The site on this target, a DRBM domain-containing protein from Hydnum rufescens UP504, posed a mixed chemical problem. A helix rich in arginine and lysine lay beside a loop bearing isoleucines and a glutamate, so the binder, a nanobody, had to accommodate charged and greasy groups within a small area.

Target sequence: MSSSHPSVTKAGEHIRLLNKCLRRSKRELRWKEESIEVSAHQKSTRWQATAIVDGDPLGSGSGGQLKVAKDQAAREALIKLGIIEGPKCVTV

Starting nanobody: EVQLAESGGGLVEPGGSLRLSCAASGRTLLIPLMGWGRQAPGKQRELVATIYYVGSTHYVDSVKGRFTISRDNAKNTVYLQMNSLKPEDTAVYYCNAISLGPGGGVEDSWGQGTQVTVSS

Predicted starting complex, target first:
């Protein structure tokens, strides 16, 4: 009954899982990657990433490092594809 | 580590049917993807079908409409129903799983294989 999924918590592990599952299923994964300077005075940069599966943007993410942004995007894509389940009962 | 045990292979006449089963066991938190590959003599292993945890399926063109993959998540078991079998389907069929271990590591595992022979 329980379909509890352990959340892959390390940065990069959602990317790795997504790559493996999509490659195994012969589906295409592409990335849209953008950087945005948040403050010139603080010299900080924010990354945005979108996971595009067979031409469909299925996940997005952001963070101070590209890898973090991509991992968040990969997690959303994994959930939308049904490869893993999202959080139960906590999501609206 | 995930262990995969295939069964259901055999000898069948052209046009016949077989149902393969593969049970996954071992230390794992989830198996996001299960599937089947096959390897004919003298050829490279090719993917046949895959199924995601929530049931979404994918097939190679040569088996579409003839083969059906399904899974029972409570038993960590994947099935391949093979109908309208042809001599070119003759191969060793291998179970595949992409799984998550307790530490969140991603593992790509293959079984030992089961022989399917289609011949008159």
């Amino acid at each position: 009954m329980s379909s509890s999924h352990p959340s892959v918590t390390k940065a990069g592990e959602h990317i790795r899982l997504l790559n493996k599952c999509l490659r195994r299923s012969k589906r295409e994964l592409r990335w849209k990657e953008e950087s945005i300077e948040v403050s010139a005075h603080q010299k900080s940069t924010r990354w945005q990433a979108t996971a595009i599966v067979d031409g469909d943007p299925l996940g997005s993410g952001s963070g101070g490092q590209l890898k973090v942004a991509k991992d968040q995007a990969a997690r959303e894509a994994l959930i939308k594809l049904g490869i893993i389940e999202g959080p139960k009962c906590v999501t609206v | 580590e995930v262990q995969l045990a295939e069964s259901g292979g055999g000898l069948v006449e052209p046009g016949g049917s077989l149902r393969l089963s593969c049970a996954a066991s071992g230390r794992t938190l989830l198996i996001p993807l299960m599937g089947w590959g096959r390897q004919a003599p003298g050829k490279q292993r090719e993917l046949v079908a895959t199924i995601y945890y929530v049931g979404s399926t994918h097939y190679v063109d040569s088996v579409k409409g003839r083969f059906t993959i399904s899974r029972d998540n409570a038993k960590n078991t994947v099935y391949l129903q093979m109908n309208s079998l042809k001599p070119e389907d003759t191969a060793v069929y291998y179970c595949n799983a992409i799984s998550l271990g307790p530490g969140g590591g991603v593992e790509d595992s293959w079984g030992q294989g089961t022989q399917v022979t289609v011949s008159s």

Residues are numbered sequentially along each chain, without an antibody numbering scheme. Every structure and binding verdict here came from a prediction of the interface, not from measurement.

At the outset, the binder's CDR1 lay against target L17, C21, R24, I83 and I84. CDR2 met target S25 and the loop from G82 to E85, while CDR3 ran along the helix from R16 to R24. Each trial was built on the current lead and compared with it.

### Trial 1: Y52H+V106E

Introduced into the starting binder, Y52H+V106E was a large setback for predicted binding. Binder Y52, in CDR2, had hydrogen-bonded to target S25 and packed against S25 and I83. Binder V106, in CDR3, had rested on target R16 and L17, with a backbone hydrogen bond to R16.

The variant gave no reliable pose. Histidine may have been too short to replace the tyrosine, or glutamate may have been uncomfortable beside a leucine, but the two effects could not be separated.

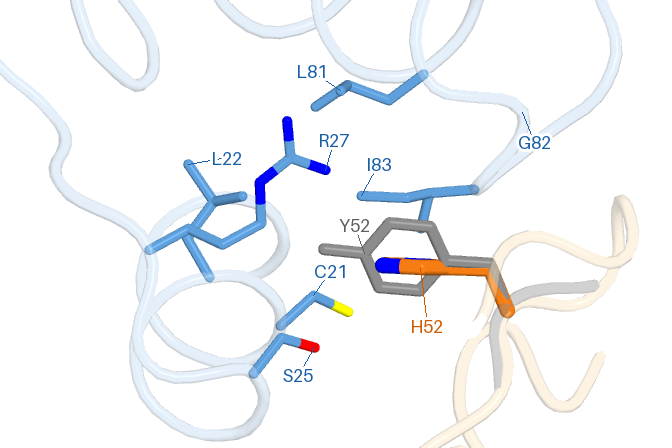
Y52H laid onto the earlier pose near target S25 and I83, with the old side chain gray, the new one orange and target residues blue. In every panel, a dashed line is a polar contact in that particular model; the text follows the consensus of the predictions, so the two can differ.

### Trial 2: V106F

Checked in silico, V106F looked like a binder downgrade. The valine's contacts with target R16 and L17 gave way to a complex that could not be modelled with confidence. Phenylalanine kept the position hydrophobic, so the likelier trouble was fitting a broad, rigid ring against the helix. The starting design stayed in front.

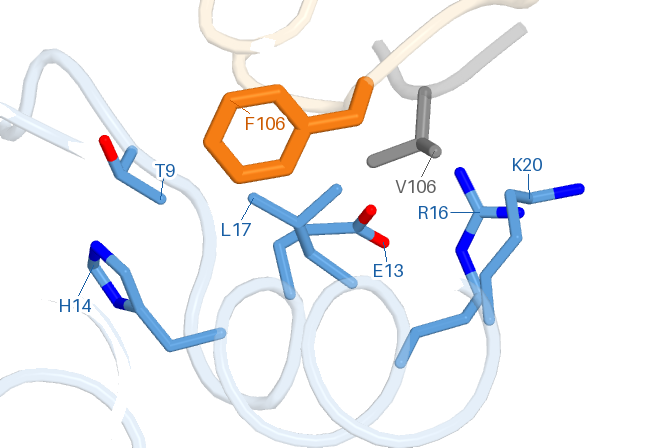
V106F beside target E13, R16, L17 and K20.

### Trial 3: G101L

With G101L in the binder, binding to the target was predicted to improve, and this became the current lead. Neither glycine nor leucine at this CDR3 position touched the target consistently, so the contacts did not explain the gain. Glycine allows unusual backbone freedom, and replacing it may have steadied the loop.

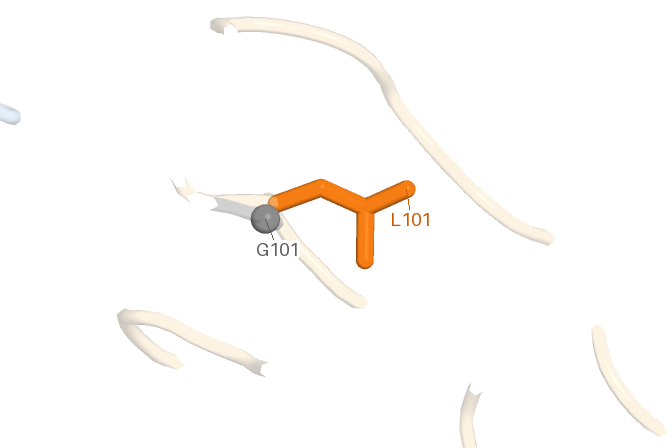
G101L, with no target residue close enough to be drawn.

### Trial 4: I98W+P102H

For predicted binding, I98W+P102H was strongly detrimental. Binder I98, in CDR3, had sat against target K20, C21 and R24, while binder P102 had no regular partner. Lysine and arginine have hydrocarbon stems that an isoleucine can pack against despite their charged tips.

No convincing placement emerged for the variant. Tryptophan could have overfilled that spot, although losing the proline could also have altered the loop.

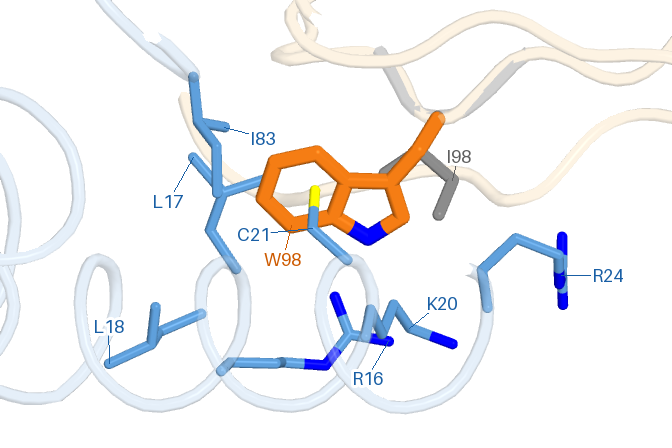
I98W laid onto the earlier pose, near target K20, C21 and R24.

### Trial 5: V54A

Introduced into the current lead, V54A was an improvement for predicted binding and was carried forward alongside G101L. In CDR2, binder V54 had packed on target G82 and shared a backbone-to-backbone hydrogen bond with it. Alanine preserved both interactions.

The unchanged contacts left the reason open. Possibly a methyl group let the two backbones settle together more easily than a branched side chain did.

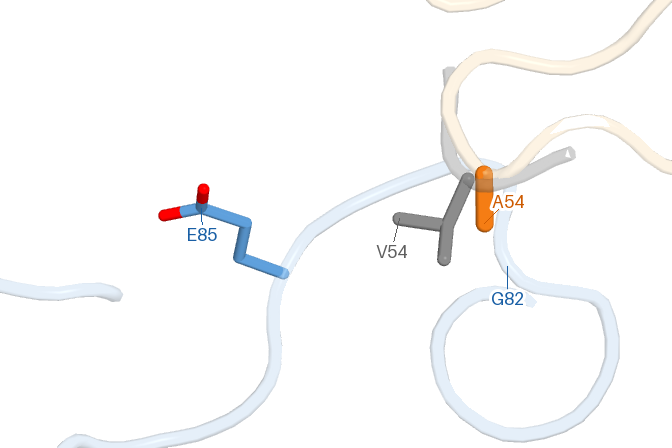
V54A next to target G82 and E85.

### Trial 6: H58D

Checked in silico, H58D looked like a major downgrade. Binder H58, in CDR2, had begun against target S25, but in the current lead it packed on target R27 and hydrogen-bonded to it. With aspartate, the docking became uncertain.

An acid near an arginine sounds attractive, but a salt bridge needs suitable reach and direction. Aspartate may have lacked those while also giving up the ring's packing surface.

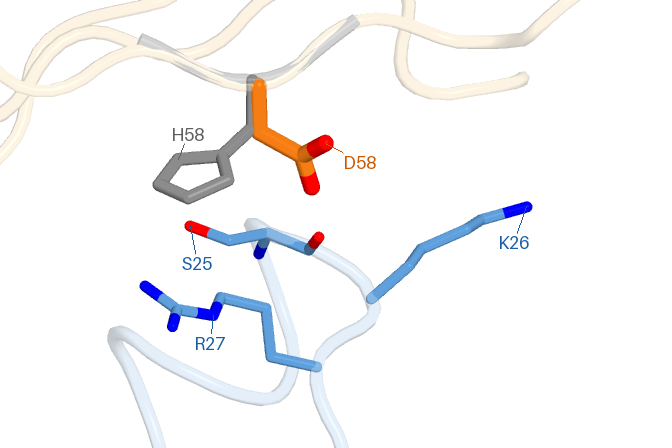
H58D laid onto the earlier pose beside target S25, K26 and R27.

### Trial 7: Y52V

With Y52V in the binder, binding was predicted to weaken. Valine kept contact with target I83 and picked up G82, but lost the tyrosine's packing and hydrogen bond to S25. Elsewhere, binder V106 regained contact with target R16, which did not make up the difference. A short, nonpolar side chain apparently served the target's loop but could not also reach its helix.

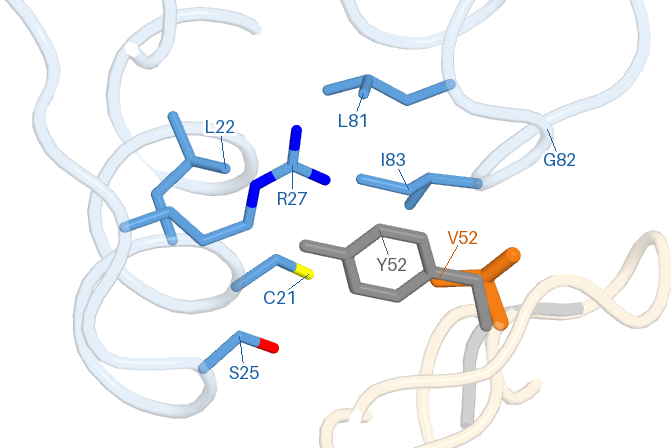
Y52V among target S25, G82 and I83.

### Trial 8: Y52F

For predicted binding, Y52F was highly detrimental. Phenylalanine still packed against target S25 and I83 and added L81, yet the hydrogen bond to S25 disappeared.

Since only the hydroxyl had been removed, this pointed to that group as important, in keeping with valine also losing the bond. The contacts did not explain why phenylalanine fared worse than valine. Y52 remained in the current lead.

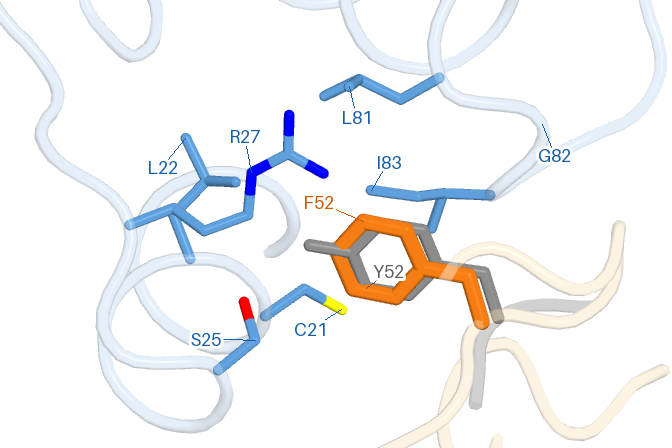
Y52F among target S25, L81 and I83.

### Trial 9: S56Y

Introduced into the current lead, S56Y was a severe setback for predicted binding. Binder S56, in CDR2, had made no lasting target contact, and the tyrosine variant could not be placed reliably, so contacts offered no explanation. A large ring might have crowded the interface edge or disturbed the CDR2 turn.

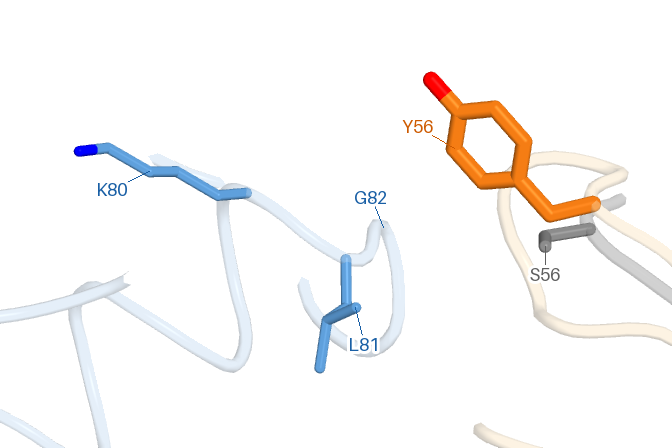
S56Y near target K80, L81 and G82.

### Trial 10: L29F+V106I

Checked in silico, L29F+V106I looked like an upgrade and joined G101L and V54A in the current lead. In CDR1, binder L29 had lacked a consistent partner, whereas F29 packed on target P6. Binder V106 had been resting on target L17 alone, and I106 covered R16, L17 and K20. Binder Y53 also gained a backbone-to-backbone hydrogen bond with target G82.

Aromatic rings often pack well against proline, and isoleucine offered slightly more reach without the bulk of the phenylalanine tried earlier at 106. Both were plausible contributors, but neither was tested alone.

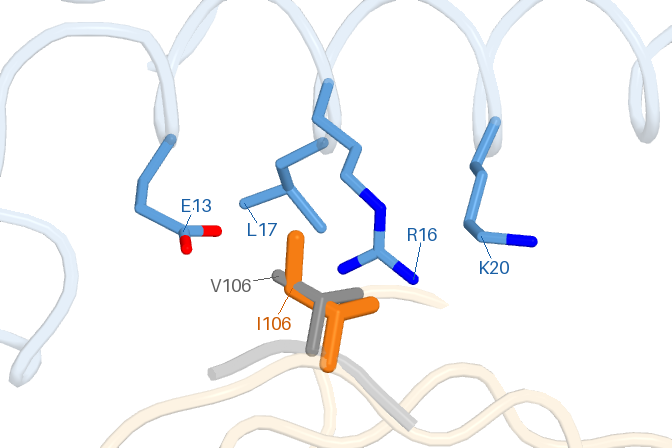
V106I against target R16, L17 and K20.

### Trial 11: L33T

With L33T in the binder, binding was predicted to weaken sharply. Binder L33, in CDR1, had packed against target C21 and R24, the same patch used by binder I98. The threonine variant had no dependable pose. Being shorter and more polar, threonine probably covered this patch poorly.

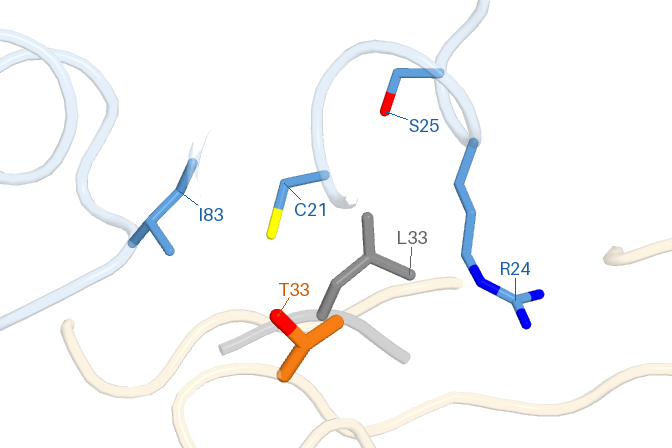
L33T near target C21, R24, S25 and I83.

### Trial 12: P32F+L33H

For predicted binding, P32F+L33H was very detrimental. Binder P32, in CDR1, had bridged target L17 and I83, next to L33 on target C21 and R24. The model of the altered complex was too uncertain to show new contacts.

Two aromatic rings may have been too much for a snug surface, and the loop also lost proline's backbone restraint. The result fitted a preference for leucine at 33 without isolating it.

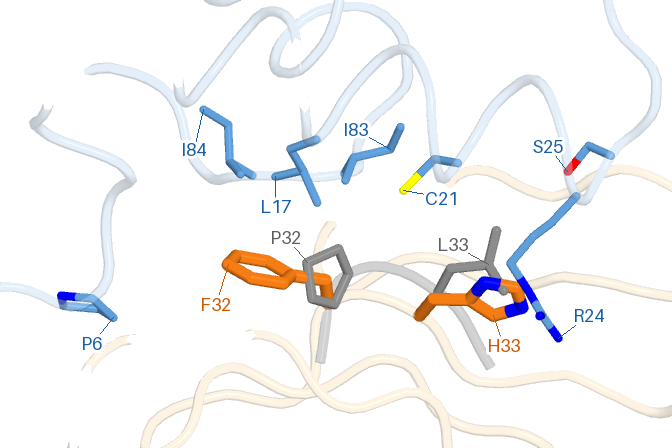
P32F+L33H facing target L17, C21, R24 and I83.

### Trial 13: L30R

Introduced into the current lead, L30R was a neutral change for predicted binding and was not kept. Binder L30, in CDR1, had only grazed target I83, while arginine formed a salt bridge with target E85. Exposed charges are already well solvated by water, which may be why pairing them brought no net benefit.

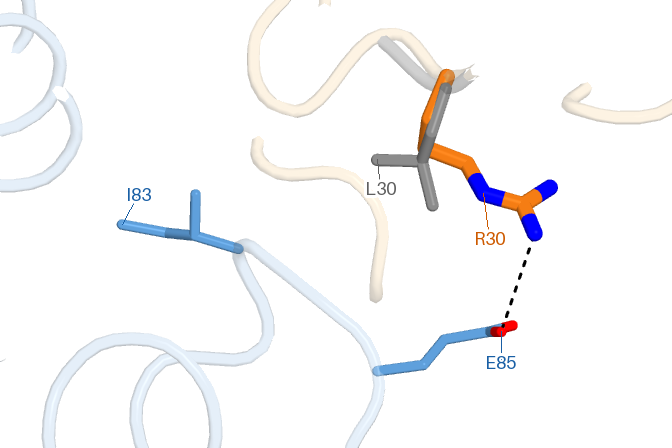
L30R near target I83 and E85.

### Trial 14: G104R+D108Q

Checked in silico, G104R+D108Q looked like a steep downgrade. In CDR3, binder G104 had just brushed target S7, and binder D108 had formed a salt bridge with target R24. No trustworthy pose was found afterward.

The pair removed a negative charge and added a positive one opposite a basic helix, a plausible electrostatic penalty. The damage could not be assigned to either change alone.

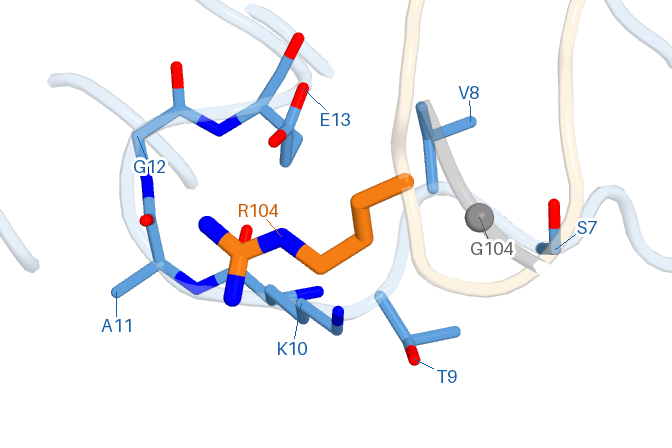
G104R laid onto the earlier pose near target S7, V8, T9 and E13.

### Trial 15: P32R+L100Y

With P32R+L100Y in the binder, binding was predicted to become much weaker. Binder P32 in CDR1 and L100 in CDR3 had both packed on target L17, with P32 also touching I83. The variant's binding mode was unresolved.

Arginine brought charge to a greasy patch and tyrosine brought bulk, so either could have interfered. As before, the proline was replaced together with another residue, leaving its own role unproven.

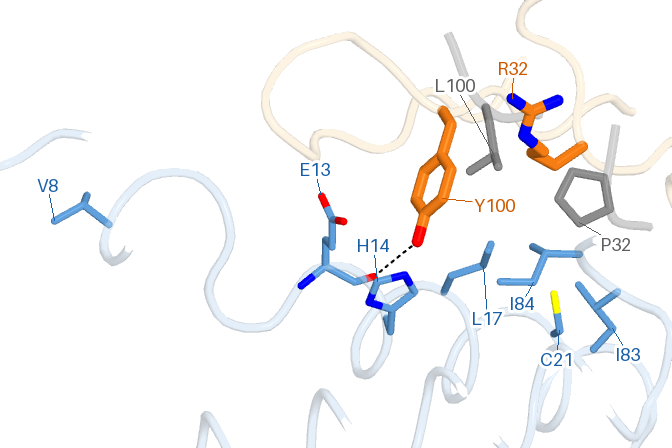
P32R+L100Y around target H14, L17 and I83.

### Trial 16: Y53G

For predicted binding, Y53G was detrimental. Binder Y53, in CDR2, had packed on and hydrogen-bonded to target E85, besides its backbone bond to G82. Glycine retained only a glancing contact with G82. Even the backbone bond vanished, suggesting that the side chain had helped hold this stretch in position.

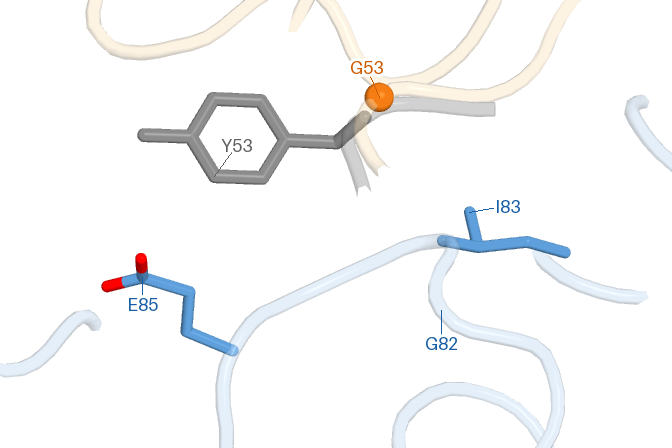
Y53G beside target G82, I83 and E85.

### Trial 17: L101N

Introduced into the current lead, L101N made essentially no difference to predicted binding, so leucine stayed. Neither residue engaged the target steadily. That a polar side chain did about as well suggested the earlier gain at this CDR3 position came from replacing glycine rather than from adding hydrophobic surface.

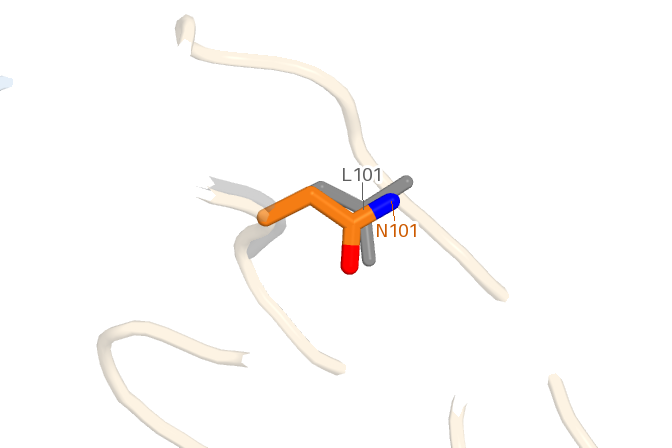
L101N, with no target residue near enough to appear.

### Trial 18: Y53F

Checked in silico, Y53F looked like a wash and was not adopted. Phenylalanine lost the hydrogen bond to target E85 but kept the packing there and the backbone bond to G82. Taken with Y53G, this implied that the ring mattered more than the hydroxyl at binder position 53, unlike at neighboring 52.

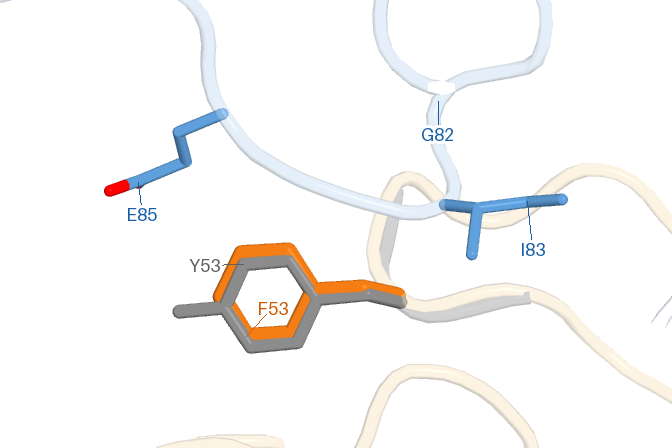
Y53F beside target G82, I83 and E85.

### The resulting design

The overall best was the design from trial 10, carrying L29F+V54A+G101L+V106I. It was predicted to bind far better than the start, with a confidently modelled interface.

Final sequence: EVQLAESGGGLVEPGGSLRLSCAASGRTFLIPLMGWGRQAPGKQRELVATIYYAGSTHYVDSVKGRFTISRDNAKNTVYLQMNSLKPEDTAVYYCNAISLLPGGGIEDSWGQGTQVTVSS

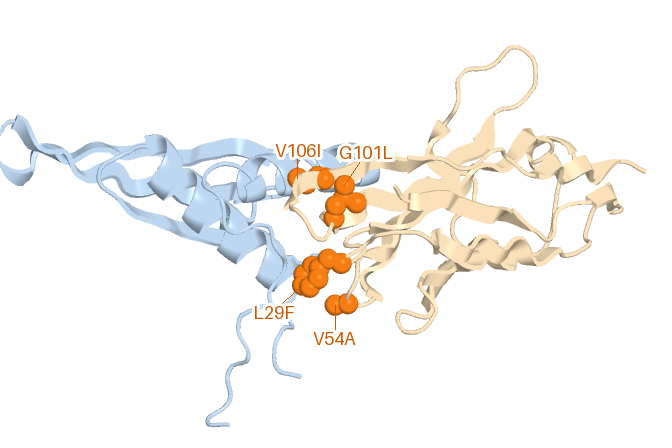
The whole final complex, with the target pale blue, the binder pale orange and side chains that differ from the start as orange spheres.

### What this target wanted

Along the target's helix, the predictions favored aliphatic side chains of moderate size: binder L33 and I98 on C21 and R24, P32 and L100 on L17, and I106 across R16, L17 and K20. Target R24 also took a salt bridge from binder D108 and a hydrogen bond from N96. Of these positions, only 33 and 106 were changed singly, so the case for the rest was less direct.

In the binder's CDR2, the predictions favored tyrosine at 52 for its hydrogen bond to target S25, an aromatic ring at 53 against E85, a small residue at 54 against G82, and histidine over aspartate at 58 beside R27. They also favored leucine or asparagine over glycine at 101, and F29 against target P6 when paired with I106.

The changes to avoid, by these predictions, were removing the hydroxyl at 52 or the ring at 53, putting threonine at 33, and placing large rings at 56 or 106. Paired changes that added bulk against the helix or made CDR3 more positive also fared badly, and an extra salt bridge to target E85 brought no computed advantage.